# Mutations in a minibinder against a Peribacillus SLAP domain-containing protein

The target is a SLAP domain-containing protein from Peribacillus.

Target sequence: MSFFGKRDKGVNERENILASDGHNVHNPDVTVHTSLMFHKDWETSKQEEYVYKFHHQRLPALKPNQISISGVKLTRVEDDVIIVAFLRNSLGKAVLFDIVDLLLVDGNGKLLAKKAFDLSKLGEIPALSSMPWRFLFEEGDMLAESIPDEDWKIAFEWKR

Starting binder sequence: MELLHKEEFTVEAKSGEKVRVVASIYDASEGPDEQLARVYLRLFKDGRKMEIFPPLPPPPGETLEEFLERVKEVAADGANDFVEHMKR

Co-folded model of the target and the binder:
């Protein structure tokens, strides 16, 4: 049938719920989930907020004491590229970034663009929190002739 | 990915400017238990173009018409960004 459902479909969802037993001592790894928040200057509609929450929920859980960047959206405006990515802090304390180098790569690890960003304006990312942020890569920051629509990734190098 | 729907419409930025949009909706599902759509938005204004490539999550039971309303909201957000970027 079609991808889209009918409006009058019943709402009673019944799941076969299997009890999960967490007594497995073989799995000592601890994973951490962060709470998504938005910077006070982040302009967002209710729909956009829903989209970012949805994608944030689907990210792999972090290990404790990590800083992670995960791309969520690519926008092309003429020859420029704007990346939205989640900055995730699983430390037990707030983190304040200064200058970080962001690397845009393709699915094979080829470097597509690199730019230093001053993130001091972002302010602190609280303990166990994530924030989305916009990163503009201009034509002059490109190292490849094209950025693919999909299978791109973003990474960071933080020099302290 | 398989194209499910393509539609052209106009959105209004906060500035009052009209932006023409072509939305392409693809089935990006990765299995029978996970339905996912990707929406590609191409925005046009004054001979210039913006392209936006995030998937929108489908809530269960949503009609195409209901989903398109969410697409138009995202496109309106994009139109605001487009107009702001055009001032550069």
């Amino acid at each position: 049938m079609s991808f889209f459902g009918k409006r009058d479909k019943g709402v009673n969802e019944r799941e076969n719920i299997l009890a999960s037993d967490g007594h497995n001592v073989h799995n000592p790894d601890v994973t951490v989930h962060t709470s998504l928040m938005f910077h006070k200057d982040w302009e967002t509609s209710k729909q956009e907020e829903y989209v970012y929450k949805f994608h944030h929920q689907r990210l792999p859980a972090l290990k404790p004491n990590q800083i992670s960047i995960s791309g969520v959206k690519l926008t092309r405006v003429e020859d420029d590229v704007i990346i939205v990515a989640f900055l995730r802090n699983s430390l037990g304390k707030a983190v304040l970034f200064d200058i970080v180098d962001l690397l845009l790569v393709d699915g094979n690890g080829k470097l597509l663009a690199k730019k230093a960003f001053d993130l001091s304006k972002l302010g602190e990312i609280p303990a166990l929190s994530s924030m989305p942020w916009r990163f503009l890569f201009e034509e002059g920051d490109m190292l490849a002739e094209s950025i693919p629509d999909e299978d791109w990734k973003i990474a960071f190098e933080w020099k302290r | 990915m398989e194209l499910l729907h393509k539609e052209e419409f106009t959105v209004e930025a906060k500035s009052g400017e009209k932006v023409r949009v072509v939305a392409s909706i693809y089935d990006a599902s990765e299995g029978p238990d996970e339905q996912l759509a990707r929406v590609y938005l191409r925005l046009f204004k004054d001979g210039r173009k913006m392209e936006i490539f995030p998937p929108l999550p489908p809530p269960p039971g949503e009609t195409l018409e209901e989903f398109l309303e969410r697409v138009k909201e995202v496109a309106a957000d994009g139109a605001n960004d487009f107009v702001e970027h055009m001032k550069r």

All structures here are predicted, and every change in binding is computed from them rather than measured.

Step 1. Mutating the binder from P to L at position 55 makes predicted binding stronger, and the mutation is kept. Both residues lie against target H55 and hydrogen-bond to it through the backbone. Elsewhere, binder K14, L36 and R38 gain contacts with target E43, F54 and E150, while salt bridges to target R76 and E78 and a backbone bond to target L74 disappear. Removing proline's constraint from this strand may let the binder settle differently.

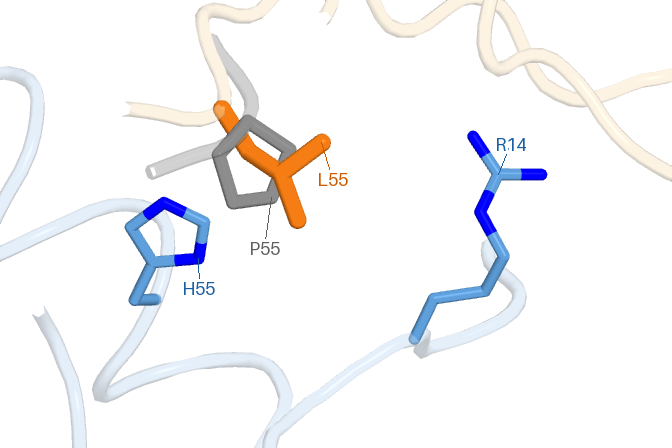
P to L at position 55 near target R14 and H55, with the old side chain gray, the new one orange and target residues blue. In every panel, a dashed line is a polar contact in that particular model; the discussion ignores those that don't recur across predictions.

Step 2. The combination of A to L at position 28, E to M at 34, P to I at 57 and R to K at 70 ranks far worse than the best design so far. Binder M34 cannot keep the salt bridge to target R58, and I57 retains target F54 but loses Y50. Binder residue 28 still has no stable contact, and K70 still meets target Q47. No single mutation can be blamed.

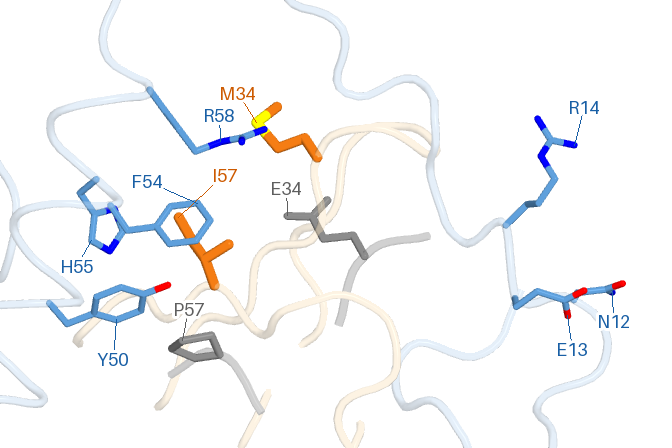
P to I at position 57 and E to M at 34, with target Y50, F54 and R58.

Step 3. Predicted binding is far weaker with R to V at position 48, E to K at 51, I to V at 52 and F to D at 67. The variant cannot be placed reliably on the target, so its contacts are unknown. Possibly K51 is repelled by target R76, which pairs with this binder strand, or charged D67 is a poor partner for target F4.

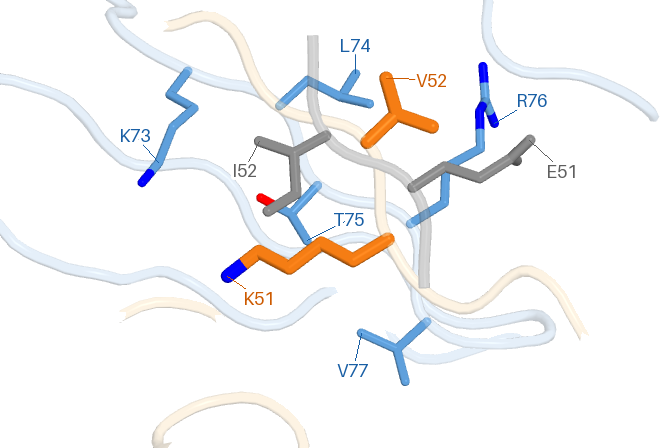
I to V at position 52 and E to K at 51, overlaid on the earlier pose beside target K73 to V77.

Step 4. With E to F at position 73 in the binder helix, the modelled interaction gets much weaker. The ring touches target Q47 as the glutamate does, but the binder shifts. It loses a salt bridge to target E150 and a backbone bond to E78, while regaining the E78 salt bridge and L74 backbone bond. The rigid ring may be hard to accommodate at this polar site.

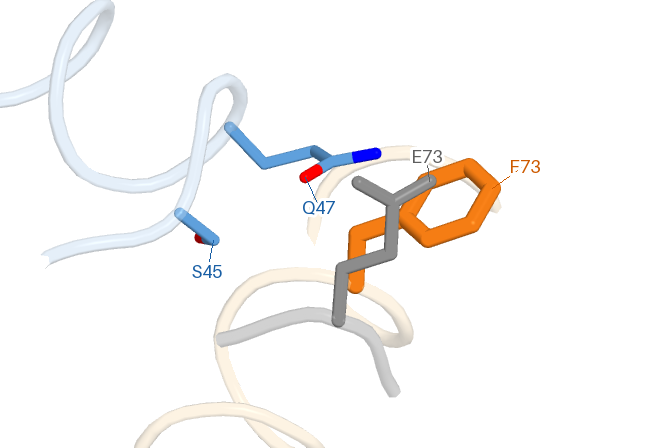
E to F at position 73, with target S45 and Q47.

Step 5. Changing P to Y at position 60 is predicted to be tolerated, with no gain, and is not kept. The loop proline has no lasting target contact, and tyrosine only grazes target Y50 and F54, apparently too lightly to matter.

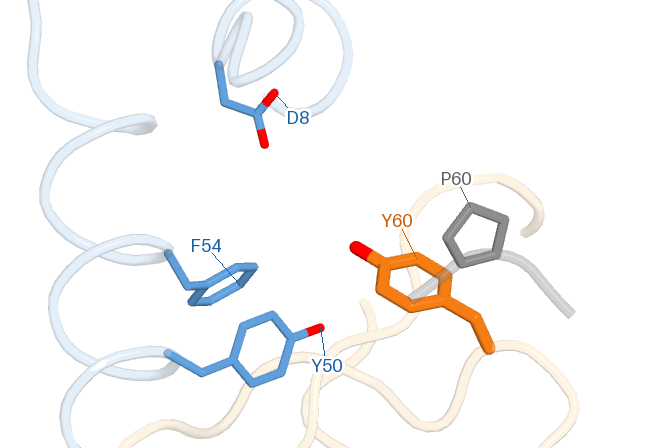
P to Y at position 60, with target D8, Y50 and F54.

Step 6. Together, M to E at position 50 and H to I at 85 are predicted to be highly damaging. Binder E50 still lies on target T75 and V77, placing a charge against a largely nonpolar patch. Binder I85 reaches target I82 but gives up histidine's hydrogen bond to D80. Either change could account for the loss.

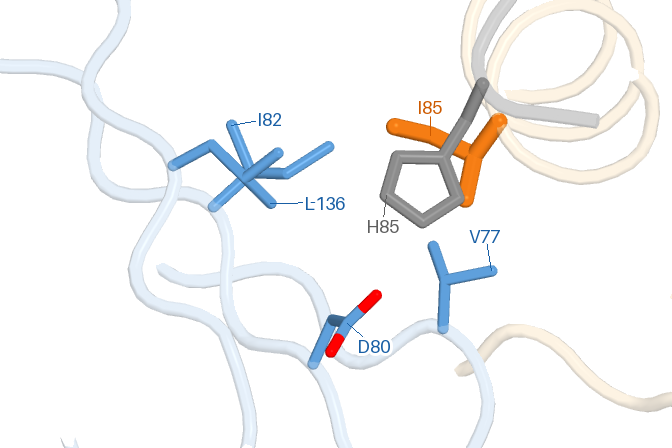
H to I at position 85, with target V77, D80, I82 and L136.

Step 7. A variant with M to L at position 50, F to S at 53, P to V at 58 and V to F at 74 ranks better and becomes the best design so far. Where binder V74 only brushes target Q47, F74 extends from the helix across Q47, E48, V51 and K73. Binder L50 keeps methionine's contacts, V58 adds target F4 to F3, and S53 gives up most of the packing on target L74, R76 and D149. Filling the space at position 74 is a plausible source of the gain, although its effect is not isolated.

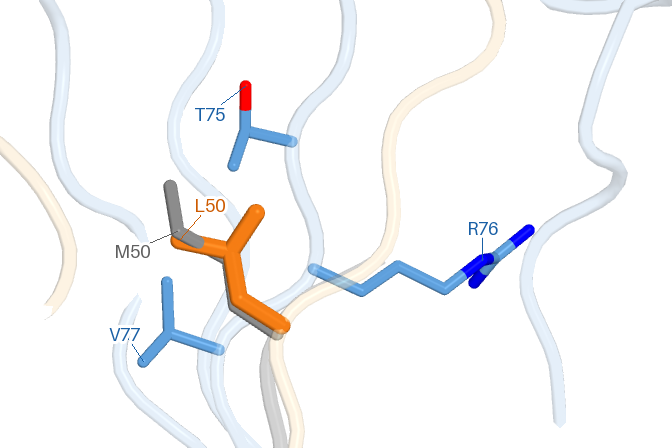
M to L at position 50, with target T75, R76 and V77.

Step 8. Mutating K to N at position 14 and E to A at 30 leaves predicted binding about the same, and neither is kept. The binder's loops lose salt bridges to target E43 and R58. These pairs seem to contribute little, as is common where water competes for surface charges.

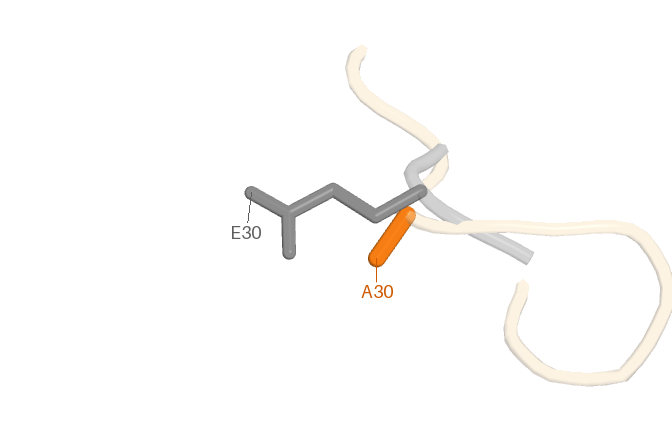
E to A at position 30, with the old binder overlaid on the new pose and no target residue near enough to draw.

Step 9. The modelled interaction gets weaker with E to F at position 62 and E to N at 73. Binder loop residue 62 loses a faint contact with target F4, and the shorter N73 no longer rests on target Q47. The latter is the more substantial contact and perhaps the greater loss.

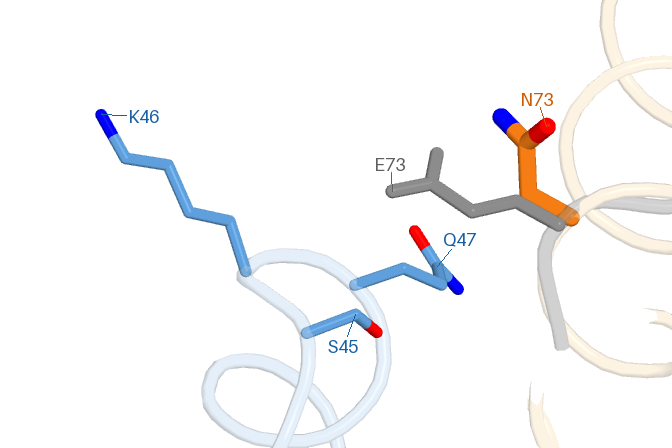
E to N at position 73, with target S45, K46 and Q47.

Step 10. Pairing R to K at position 48 with H to R at 85 ranks worse. Binder K48 stays against target E78. Binder R85 keeps target V77 and adds I82 but loses the D80 hydrogen bond, while binder R88 loses salt bridges to target D80 and E138. Taken with step 6, this suggests that histidine suits this mixed polar and hydrophobic site.

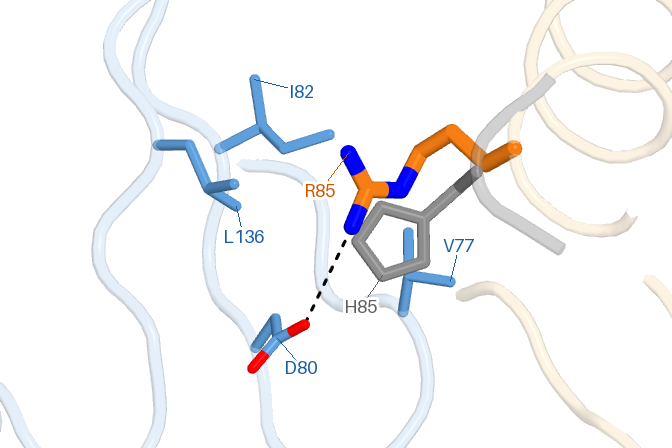
H to R at position 85, with target V77, D80, I82 and L136.

Step 11. The mutations I to T at position 52 and D to L at 81 are predicted to be advantageous, and both carry forward. Binder T52 preserves the packing on target T75 and adds hydrogen bonds to T75 and the L74 backbone. In the binder helix, L81 removes a negative charge near target E48 and makes a hydrophobic contact with I82. Both changes make chemical sense, and their shares cannot be separated.

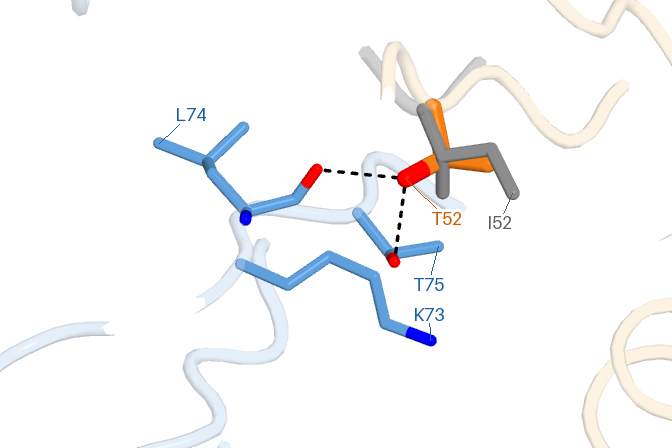
I to T at position 52, with target K73, L74 and T75.

Step 12. With E to D at position 30, the design ranks about the same, so glutamate stays. The shorter side chain loses the salt bridge to target R58, again suggesting that this pair is dispensable.

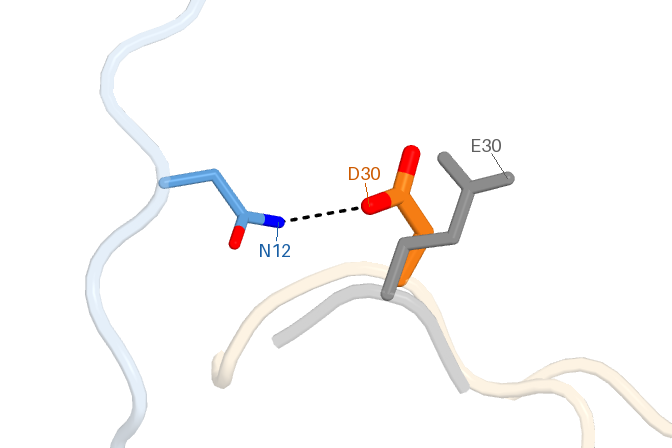
E to D at position 30 near target N12, with the old binder overlaid on the new pose.

Step 13. Predicted binding is essentially unchanged by L to R at position 55 and D to R at 77, and neither is adopted. Binder R55 keeps the backbone bond to target H55 but exchanges packing there for a salt bridge to E150. Binder R77 replaces a like-charge approach to target E48 with a salt bridge, and hydrogen-bonds to the E43 backbone instead of S45. Gains and losses may cancel.

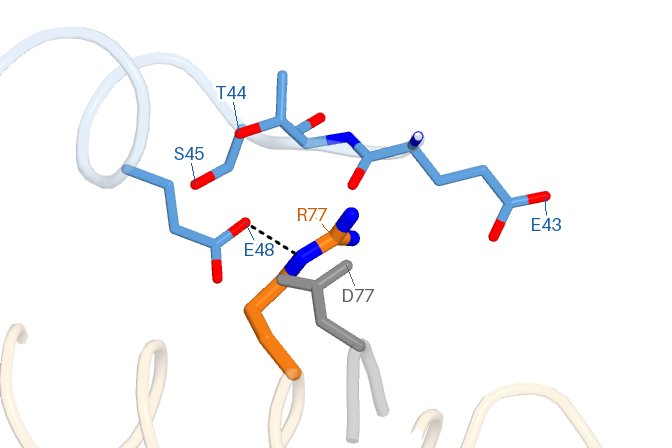
D to R at position 77, with target E43, T44, S45 and E48.

Step 14. Changing F to L at position 82 is predicted to be tolerated but is not retained. The smaller helix residue only skims target V77, and binder L81 and H85 lose their packing on target I82 and L136. These lost contacts do not explain the unchanged outcome.

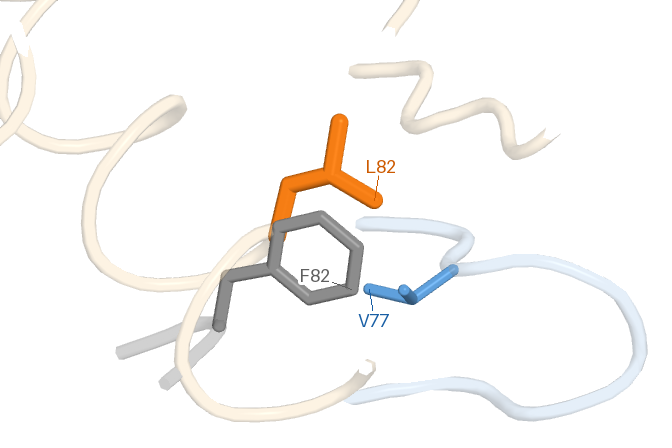
F to L at position 82, with target V77.

Step 15. Combining L to M at position 50, L to P at 55, R to S at 70 and D to F at 77 makes the modelled interaction far weaker. The first three positions keep their target partners. Binder F77 lies on target T44 and S45 without the S45 hydrogen bond, and binder E30 loses its bridge to target R58. Step 1 makes the returning proline a suspect, though the loss of polar bonding at 77 may also contribute.

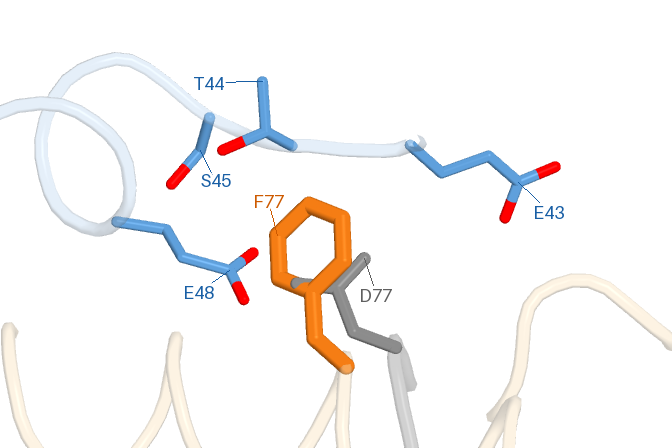
D to F at position 77, with target E43, T44, S45 and E48.

Step 16. A variant with E to L at position 30, E to I at 34, E to R at 73 and F to L at 74 ranks about level with the best design so far, which stands. Both salt bridges to target R58 vanish. Binder R73 still meets target Q47, and L74 covers Q47, E48 and V51 but not K73, so leucine appears to do most of the ring's work.

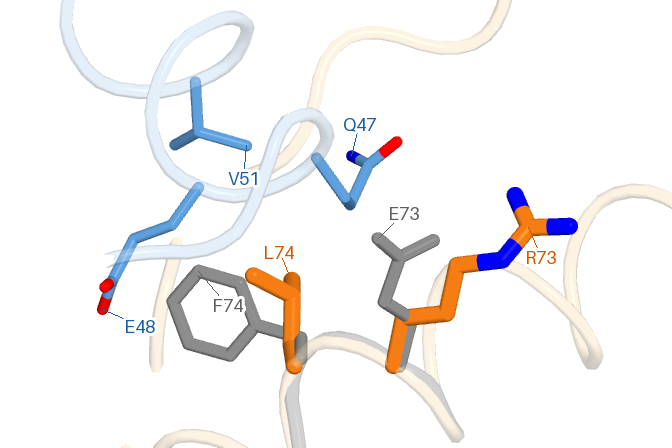
F to L at position 74 and E to R at 73 near target Q47, E48 and V51, with the old binder overlaid on the new pose.

Step 17. Predicted binding is weaker with E to H at position 73 and L to N at 81. Binder H73 loses target S45 and scarcely reaches Q47. The polar N81 leaves target I82 and only grazes R134, while binder F74 loses target K73. Thinner packing along the helix is the likely cause.

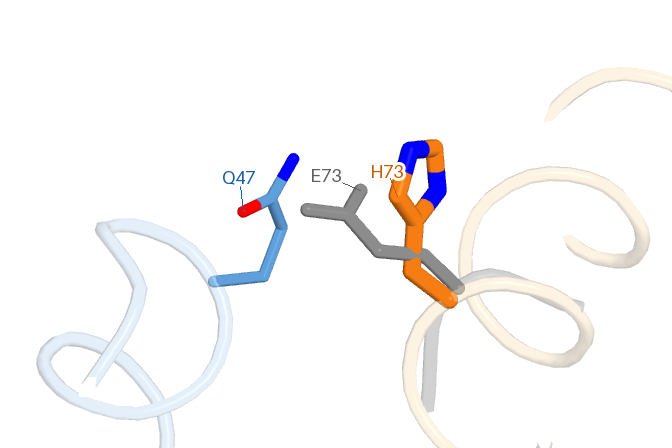
E to H at position 73 near target Q47, with the old binder overlaid on the new pose.

Step 18. The modelled interaction holds steady with E to D at position 30, E to Q at 34, L to Y at 50 and L to V at 55, and none is kept. Binder D30 bridges to target R58 this time, whereas neutral Q34 cannot. Binder Y50 still covers target T75 and V77, and V55 keeps its contacts with target H55, suggesting some latitude in size at both strand positions.

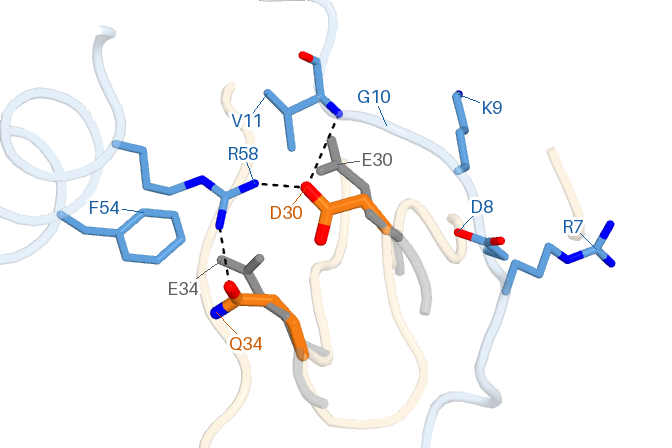
E to D at position 30 and E to Q at 34 near target R7 to V11, F54 and R58, with the old binder overlaid on the new pose.

The best design overall comes from step 11 and ranks far better than the start, with a confidently predicted interface. It carries M to L at position 50, I to T at 52, F to S at 53, P to L at 55, P to V at 58, V to F at 74 and D to L at 81.

Final binder sequence: MELLHKEEFTVEAKSGEKVRVVASIYDASEGPDEQLARVYLRLFKDGRKLETSPLLPVPPGETLEEFLERVKEFAADGANLFVEHMKR

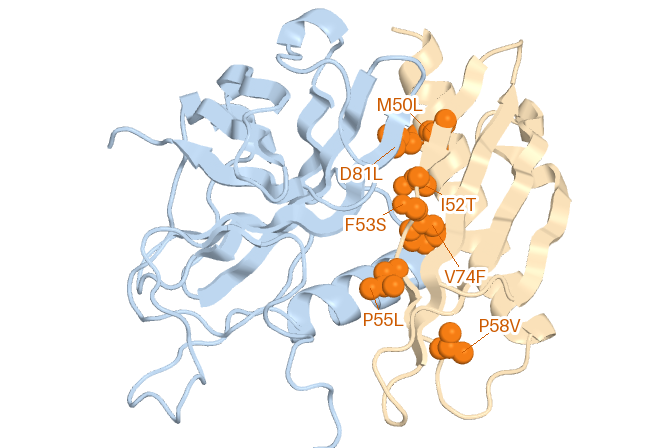
The final complex, with the target pale blue, the binder pale orange and side chains that differ from the start as orange spheres.

Against this target, the predictions favor a binder strand whose residues 49 and 51 pair through the backbone with target E78 and R76. They favor a hydrophobic or aromatic residue at 50 over target T75 and V77, threonine at 52 bonding to target L74 and T75, and a non-proline residue such as leucine at 55 beside target H55.

Along the binder helix, they favor a long, flexible residue such as glutamate at 73 against target Q47, a large hydrophobe at 74 reaching target V51, and a hydrogen-bonding side chain at 77. Leucine at 81 near target I82 and histidine at 85 bonding to target D80 complete this face. Most of these preferences are inferred from combined mutations.

Loop salt bridges to target E43 and R58 appear optional. The predictions disfavor proline at binder position 55 and phenylalanine at 73 and, less certainly, an acidic residue at 50, a short polar residue at 73 or 81, and the replacement of H85.